Student: Which surface of the target does this antibody Fv cover?

Tutor: A mostly helical face of a Spo0E family aspartyl-phosphate phosphatase from an Anaerolineae bacterium, mixing charged, polar and hydrophobic side chains. The structures and outcomes here are all computed, so each verdict is a prediction and no affinity is measured.

Student: The target sequence is: MSETQGTISLKIARLEQQLKILSLQKQLSNNYPDHQAQLISKELTAQLQLQQMIEFRDKVYAPVNRQ

The starting design, numbered sequentially along each chain, is: VH: QVQLVESGGGVVQPGRSLRLSCAASGFTISGDDIHWVRQAPGKGLEWVAVMFNKEGMTDYVDSVKGRFTISRDNSKNTLYLQMNRLRAEDTAVYYCARDRYYSDDDDDDDDDYGMDVWGQGTTVTVSS VL: DIQMTQSPSSLSASVGDRVTITCRASQGIINDLGWYQQKPGKAPKRLIYAASNRASGVPSRFSGSGSGTEFTLTISSVQPEDFVTYYCLQYFADPYTFGGGTKVEIK

Structure prediction before any mutation:
């Protein structure tokens, strides 16, 4: 029984929701280039974190040798 | 002013129960993740538990699973740690801490990650 | 569980010295690492989040670096109030884990 499995899934869902929100905020900031640049940076960081959290989940919960 | 205040610590015998409170002011406690961290006398910090904000999902360090339970009363803006079957090794100062994982109201909030606001701590002593 | 190995457990320094404290994670944690300062009898205070970002109000002499598994806290010129204990924390995956701590002592 892994409560950590549930919290990893929650963190992935939070990152996915964050990316949706950042995409919308970025669309609404076209007239504010400094603000839009900050949103683009946050989006890139969140995309990297999402990718690596998914890889971590797959490593922990799908331990078949894939390399 | 954002603040957390712990209370409910005391001296209890092994096997007894104690309930800690973590009262929040200046923010809504259900809007952030809230952690419990403890520190045994002369020792380092140990993460104990978390309650995640809206979903209310919880997780615990293995040594307290089945004995400790987090609950939250949103009407009192307070989070609780119910500690059952206390052991001598549970003796520590207990802190609650806010973890502002995400804020959709401020795109440039550099302080949202990690435990940013801590209470003063409440002392639990488990002794025969 | 992700284990954090913090070193050294203690060090001695004079005011003005450059101090370096390290943490190593037992597996990759990206940049989900924080540094905390704790004065005796007080709650910890966050210094650094996301491995390298100074928290609001933290003096510029504190800096963090690293990613993946190796992380460093640097105090560029130690001040009298800095002779206290420091902890790293990984918050990548539950259970969150602290390093064992580093006590910085006056020489």

I'll call the binder's residues heavy or light; the others are the target's. The first candidate changes heavy phenylalanine 52 to aspartate, heavy aspartate 107 to leucine, light alanine 93 to phenylalanine and light aspartate 94 to tryptophan. What happens?

Tutor: Heavy Phe52 rests on Thr7 and Leu10, and heavy Asp107 has no lasting contact. Light Ala93 meets Phe56, while light Asp94 hydrogen-bonds to Thr7 and forms a salt bridge with Lys11. By the model, this candidate is less likely to bind. It has no reliable pose, though losing the salt bridge may contribute.

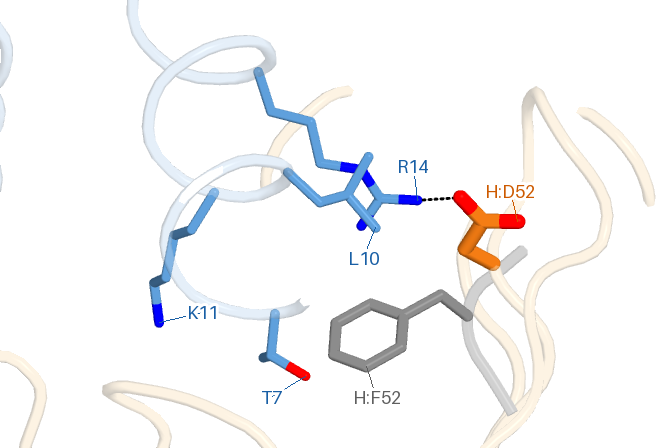
Heavy phenylalanine 52 to aspartate near Thr7, Leu10, Lys11 and Arg14, with the old side chain gray, the new one orange and the target blue. Only one of the repeated predictions is pictured each time, with dashes for its possible hydrogen bonds; the text goes by what most predictions agree on, which may be fewer bonds.

Student: What about heavy phenylalanine 52 to leucine alone?

Tutor: That alters the same contact with Thr7 and Leu10. The predicted chance of binding is about unchanged, so the starting sequence remains the working design. The pose is uncertain, but an aromatic ring seems dispensable here.

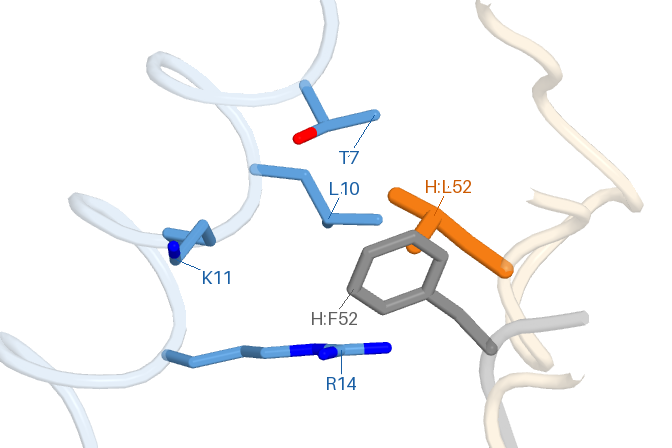
Heavy phenylalanine 52 to leucine near Thr7, Leu10, Lys11 and Arg14.

Student: Next come heavy glutamate 55 to tyrosine, heavy methionine 57 to histidine, heavy aspartate 59 to arginine and light tyrosine 91 to tryptophan.

Tutor: Heavy Glu55 touches Leu10 and pairs with Arg14, heavy Met57 covers Gly6 and Thr7, heavy Asp59 sits by the similarly charged Glu3, and light Tyr91 grazes Lys11. The model finds binding less likely. Without a dependable pose, any gain from easing repulsion at Glu3 cannot be separated from the other effects.

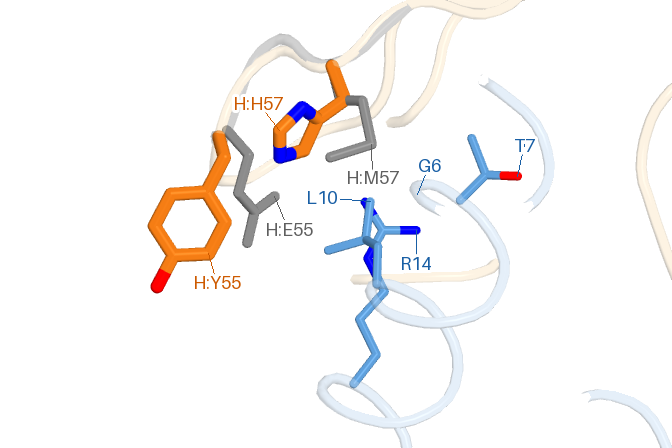
Heavy methionine 57 to histidine and glutamate 55 to tyrosine, overlaid on the earlier pose near Gly6, Thr7, Leu10 and Arg14.

Student: And light isoleucine 30 to leucine?

Tutor: Light Ile30 lies against Gln49 and Gln52. The candidate is about as likely to bind as before, by the model, and is not kept. Its placement is unresolved; similar size and hydrophobicity may explain the tie.

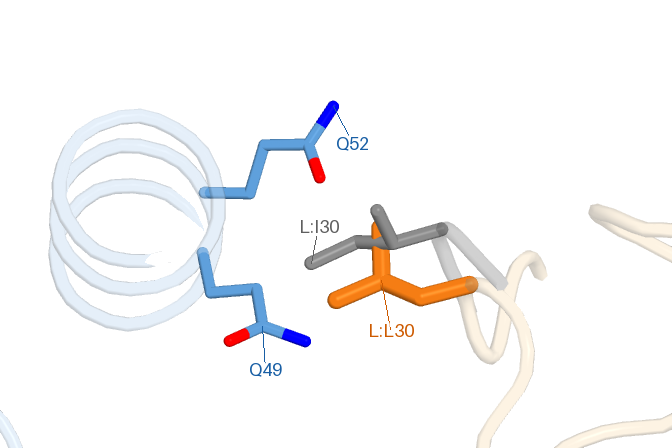
Light isoleucine 30 to leucine beside Gln49 and Gln52.

Student: How about heavy aspartate 111 to phenylalanine?

Tutor: Heavy Asp111, in CDR-H3, has no consistent partner on the target. The model makes this candidate more likely to bind, and it becomes the working design. The ring settles against Gln18 and Ile21, while heavy Tyr102 leaves Gln18. It probably buries surface that a small, charged side chain cannot.

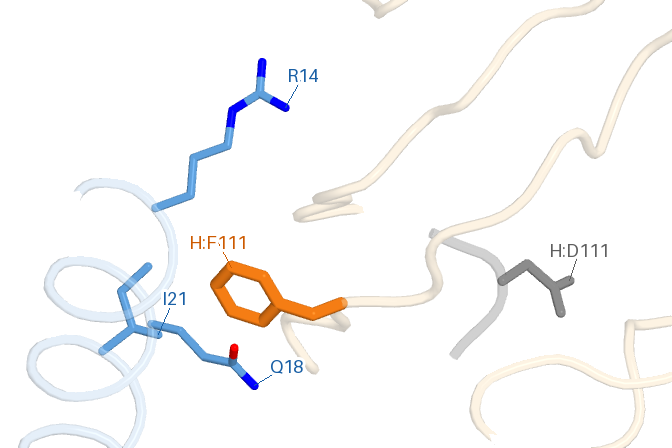
Heavy aspartate 111 to phenylalanine near Arg14, Gln18 and Ile21, with the old binder overlaid on the new pose.

Student: What does light phenylalanine 92 to asparagine do?

Tutor: The ring of light Phe92 lies on Met53 and Phe56, and its backbone hydrogen-bonds to Lys11. Binding becomes far less likely, by the model. No trustworthy pose emerges, but a short polar amide presumably covers that hydrophobic patch poorly.

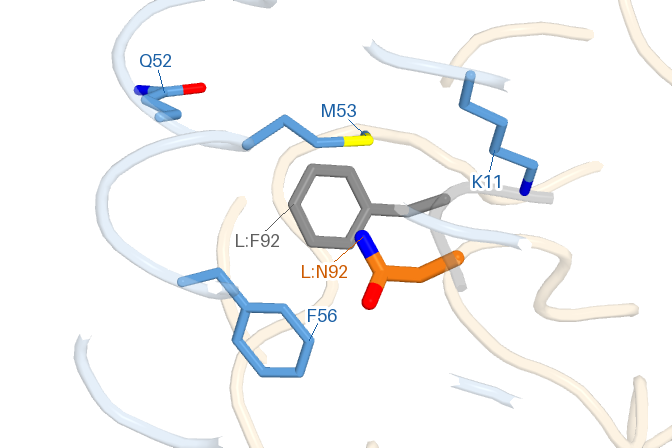
Light phenylalanine 92 to asparagine near Lys11, Gln52, Met53 and Phe56.

Student: Suppose we change heavy aspartate 59 to glycine, heavy tyrosine 101 to threonine, heavy aspartate 109 to asparagine and light aspartate 94 to histidine.

Tutor: Heavy Asp59 now touches Glu3 and hydrogen-bonds to Thr4. Heavy Tyr101 leans on Arg14, heavy Asp109 brushes Gln25, and light Asp94 holds Thr7 and Lys11. This combination is predicted to be less likely to bind. Its pose is unclear, so the lost ring and lost charge beside Lys11 are only suspects.

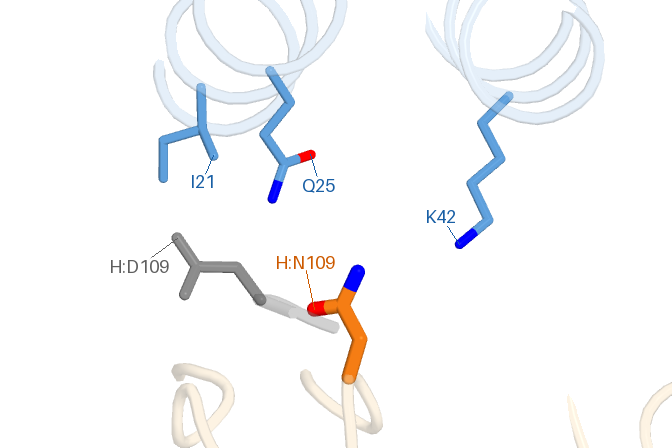
Heavy aspartate 109 to asparagine, overlaid on the earlier pose near Ile21, Gln25 and Lys42.

Student: Then heavy aspartate 59 to glutamate, with light asparagine 31 to glycine, light tyrosine 91 to threonine and light tyrosine 96 to methionine?

Tutor: Heavy Asp59 adjoins Glu3 and Thr4, and light Asn31 hydrogen-bonds to Gln49. Light Tyr96 bonds to Lys11, as does the backbone of light Tyr91. The model rates the candidate less likely to bind and cannot place it firmly. Removing polar partners is a plausible cause, though no substitution is isolated.

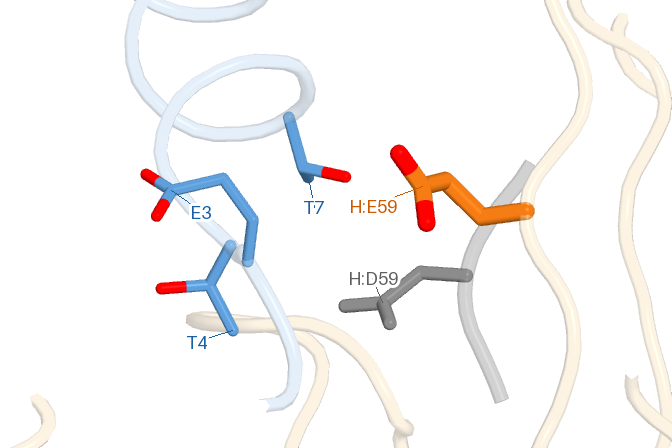
Heavy aspartate 59 to glutamate near Glu3, Thr4 and Thr7.

Student: What about heavy glutamate 55 to leucine?

Tutor: In the working design, heavy Glu55 only skims Leu10. With leucine, the modelled likelihood of binding falls sharply, and the pose is undetermined. That faint contact doesn't explain the drop. The charge may matter, given its pairing with Arg14 in the starting design.

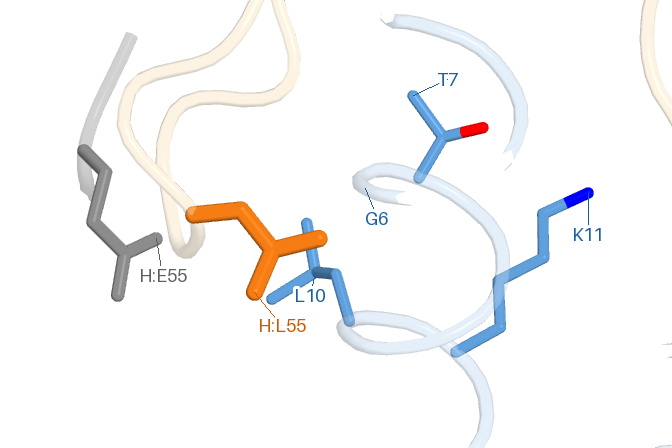
Heavy glutamate 55 to leucine, overlaid on the earlier pose near Gly6, Thr7, Leu10 and Lys11.

Student: Now take heavy aspartate 59 to tyrosine, heavy tyrosine 101 to phenylalanine, heavy phenylalanine 111 to tyrosine and light aspartate 94 to isoleucine.

Tutor: Heavy Asp59 meets Glu3 and Thr4, heavy Tyr101 meets Arg14, heavy Phe111 covers Gln18 and Ile21, and light Asp94 engages Thr7 and Lys11. By the model, binding is much less likely, with no settled pose. Lys11 again loses its acidic partner, which is suggestive, but the blame cannot be divided.

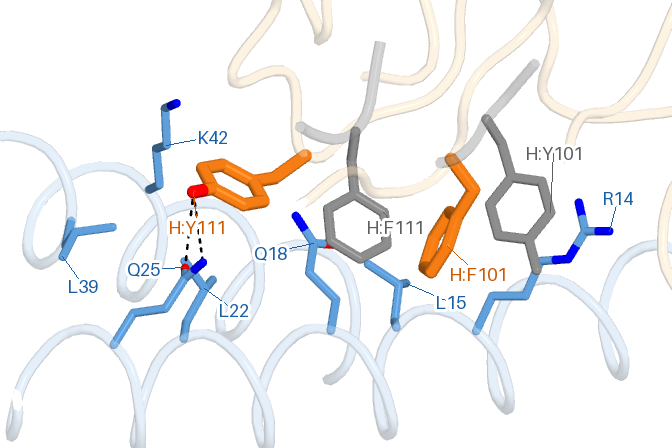
Heavy phenylalanine 111 to tyrosine and tyrosine 101 to phenylalanine near Arg14, Leu15, Gln18 and Leu22.

Student: And heavy tyrosine 101 to aspartate, heavy tyrosine 102 to leucine, heavy aspartate 109 to serine and light alanine 93 to proline?

Tutor: Those residues touch Arg14, Ile21, Gln25 (faintly) and Phe56, respectively. The candidate comes out far less likely to bind in the model. With the pose in doubt, I can only suggest that removing the rings costs packing, or that proline distorts CDR-L3.

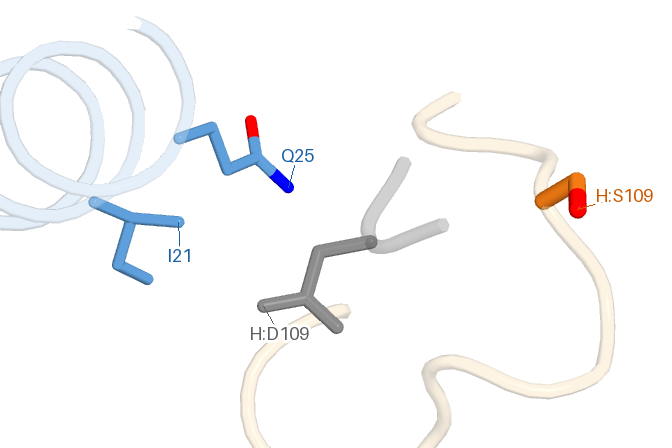
Heavy aspartate 109 to serine, overlaid on the earlier pose near Ile21 and Gln25.

Student: What happens with light isoleucine 30 to valine?

Tutor: Light Ile30 still sits against Gln49 and Gln52. The model judges this candidate far more likely to bind, making it the working design. Valine keeps those contacts and adds Leu48, while heavy Asp112 gains a hydrogen bond to Gln49. Being smaller than isoleucine or leucine, it may let the loop sit closer to the helix.

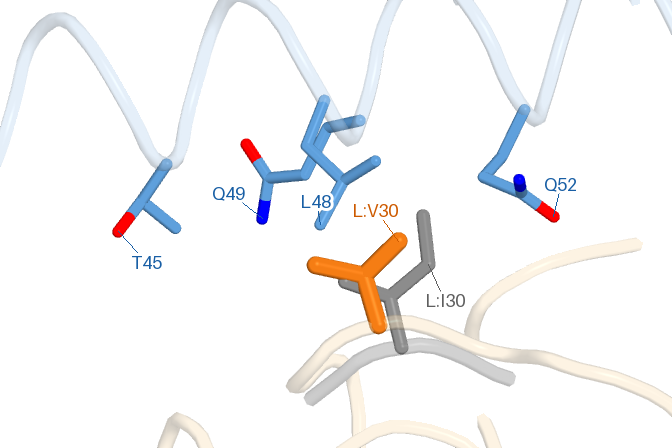
Light isoleucine 30 to valine near Thr45, Leu48, Gln49 and Gln52.

Student: Next are heavy phenylalanine 52 to leucine, heavy tyrosine 101 to phenylalanine, light arginine 54 to leucine and light phenylalanine 92 to methionine.

Tutor: Heavy Phe52 now touches Thr7, Leu10, Lys11 and Arg14. Heavy Tyr101 lies along Arg14 and hydrogen-bonds to its backbone. Light Arg54 makes no regular contact, and light Phe92 covers Gln52, Met53 and Phe56, with a backbone bond to Lys11.

The candidate is more likely to bind, by the model, so all these substitutions enter the working design. Heavy Leu52 keeps Thr7 and Leu10, heavy Phe101 spans Arg14, Leu15 and Gln18, and light Met92 covers the same patch without the Lys11 bond. Light Leu54 stays clear. Light Ile29 and Asn31 gain backbone bonds to Gln49, while heavy Asp59 leaves Glu3 and Thr4, and heavy Phe111 leaves Ile21. A closer fit around Leu15 and Gln49 may help, but the credit belongs to the group.

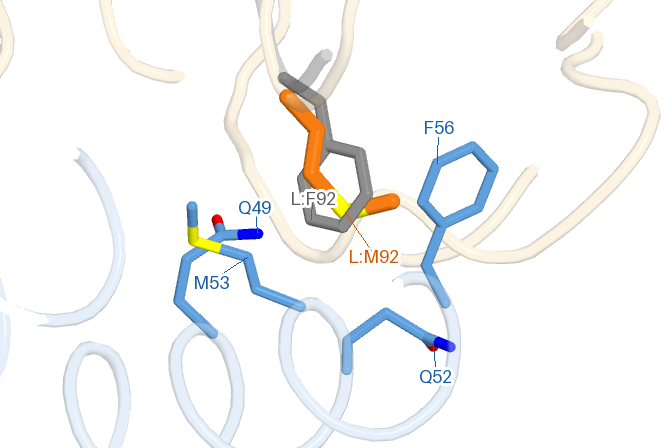
Light phenylalanine 92 to methionine near Gln49, Gln52, Met53 and Phe56.

Student: How does light aspartate 32 to glutamate fare?

Tutor: Light Asp32 nestles against Gln49, hydrogen-bonding through both backbone and side chain. Glutamate leaves binding far less likely in the prediction. It still bonds to Gln49, but the pose shifts. Light Asp94 gains a bond to the Thr7 backbone, while light Ile29 loses Gln49, light Gln27 loses Phe56 and heavy Asp109 loses a salt bridge with Lys42. The extra methylene probably upsets a close fit.

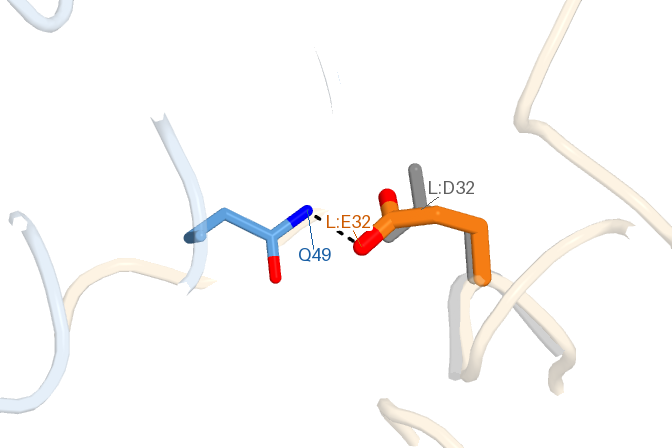
Light aspartate 32 to glutamate beside Gln49, with the old binder overlaid on the new pose.

Student: And light tyrosine 96 to phenylalanine?

Tutor: Light Tyr96 hydrogen-bonds to Lys11. By the model, the substitution makes binding much less likely. Phenylalanine hardly reaches Lys11, and light Ile29 and Asn31 lose their backbone bonds to Gln49, although the latter gains a side-chain bond. Only a hydroxyl is removed, so its bond probably helps position the light chain.

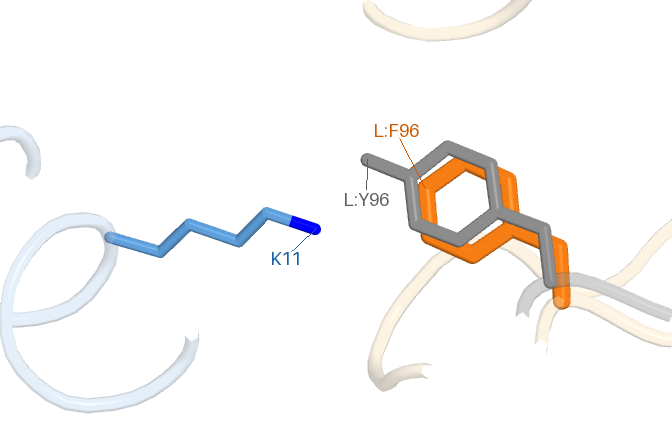
Light tyrosine 96 to phenylalanine beside Lys11.

Student: What about heavy tyrosine 102 to histidine?

Tutor: Heavy Tyr102 makes only glancing contact with Arg14, Gln17 and Gln18. The model considers this candidate less likely to bind. Histidine has no steady contact, heavy Phe101 loses Gln18 and heavy Phe111 loses Leu22. The tyrosine may brace those neighboring rings.

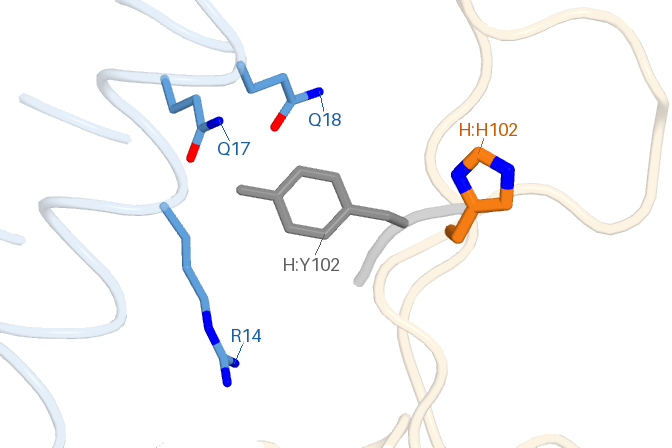
Heavy tyrosine 102 to histidine near Arg14, Gln17 and Gln18.

Student: And light methionine 92 to tryptophan?

Tutor: Light Met92 fits against Gln52, Met53 and Phe56. Predicted binding becomes far less likely, with no credible pose. Since phenylalanine and methionine both fit here, tryptophan may simply be too bulky.

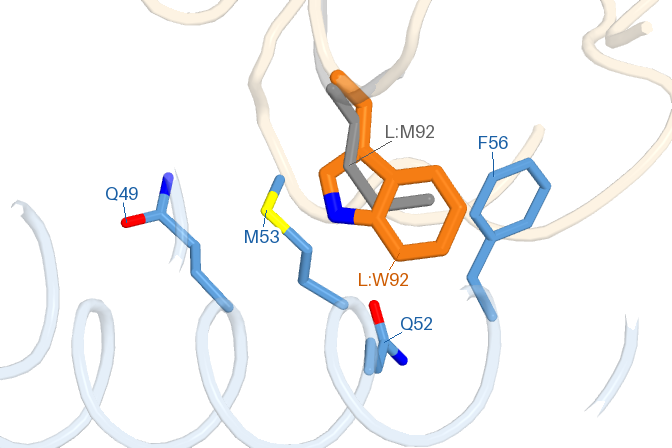
Light methionine 92 to tryptophan near Gln49, Gln52, Met53 and Phe56.

Student: Which design is best overall?

Tutor: The working design, carrying heavy Leu52, Phe101 and Phe111 with light Val30, Leu54 and Met92. By the model it is far more likely to bind than the start, though its interface is predicted with only moderate confidence. Its sequence is: VH: QVQLVESGGGVVQPGRSLRLSCAASGFTISGDDIHWVRQAPGKGLEWVAVMLNKEGMTDYVDSVKGRFTISRDNSKNTLYLQMNRLRAEDTAVYYCARDRFYSDDDDDDDFDYGMDVWGQGTTVTVSS VL: DIQMTQSPSSLSASVGDRVTITCRASQGIVNDLGWYQQKPGKAPKRLIYAASNLASGVPSRFSGSGSGTEFTLTISSVQPEDFVTYYCLQYMADPYTFGGGTKVEIK

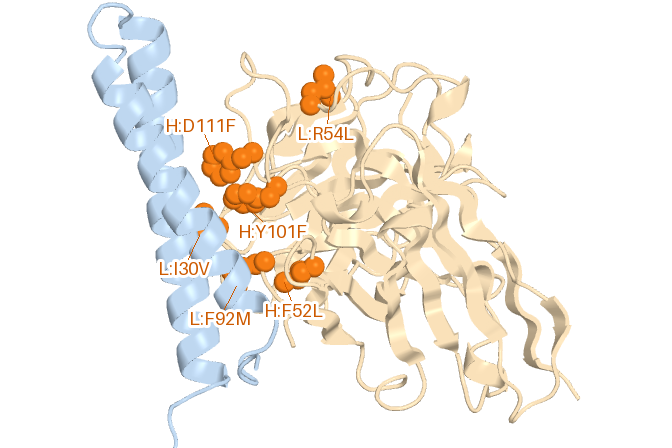
The final complex, with the target pale blue, the binder pale orange and side chains that differ from the start as orange spheres.

Student: So what does this target want from a binder?

Tutor: The predictions favor hydrophobic side chains of the right size: phenylalanine at heavy 111 against Gln18 and Leu22, compact valine at light 30 against Leu48, Gln49 and Gln52, and methionine or phenylalanine at light 92 over Met53 and Phe56. Heavy Leu52 and Phe101 also fit, near Leu10 and Leu15, though neither shows a benefit alone.

They also favor precise polar partners: light Asp32 for Gln49, light Tyr96 and probably Asp94 for Lys11, and heavy Asp33 and Asn53 for Arg14, although that last pair is never varied. Keep heavy Glu55 and Tyr102 despite their modest contacts. Avoid lengthening light Asp32, removing the hydroxyl of light Tyr96, or putting a small polar or very bulky residue at light 92.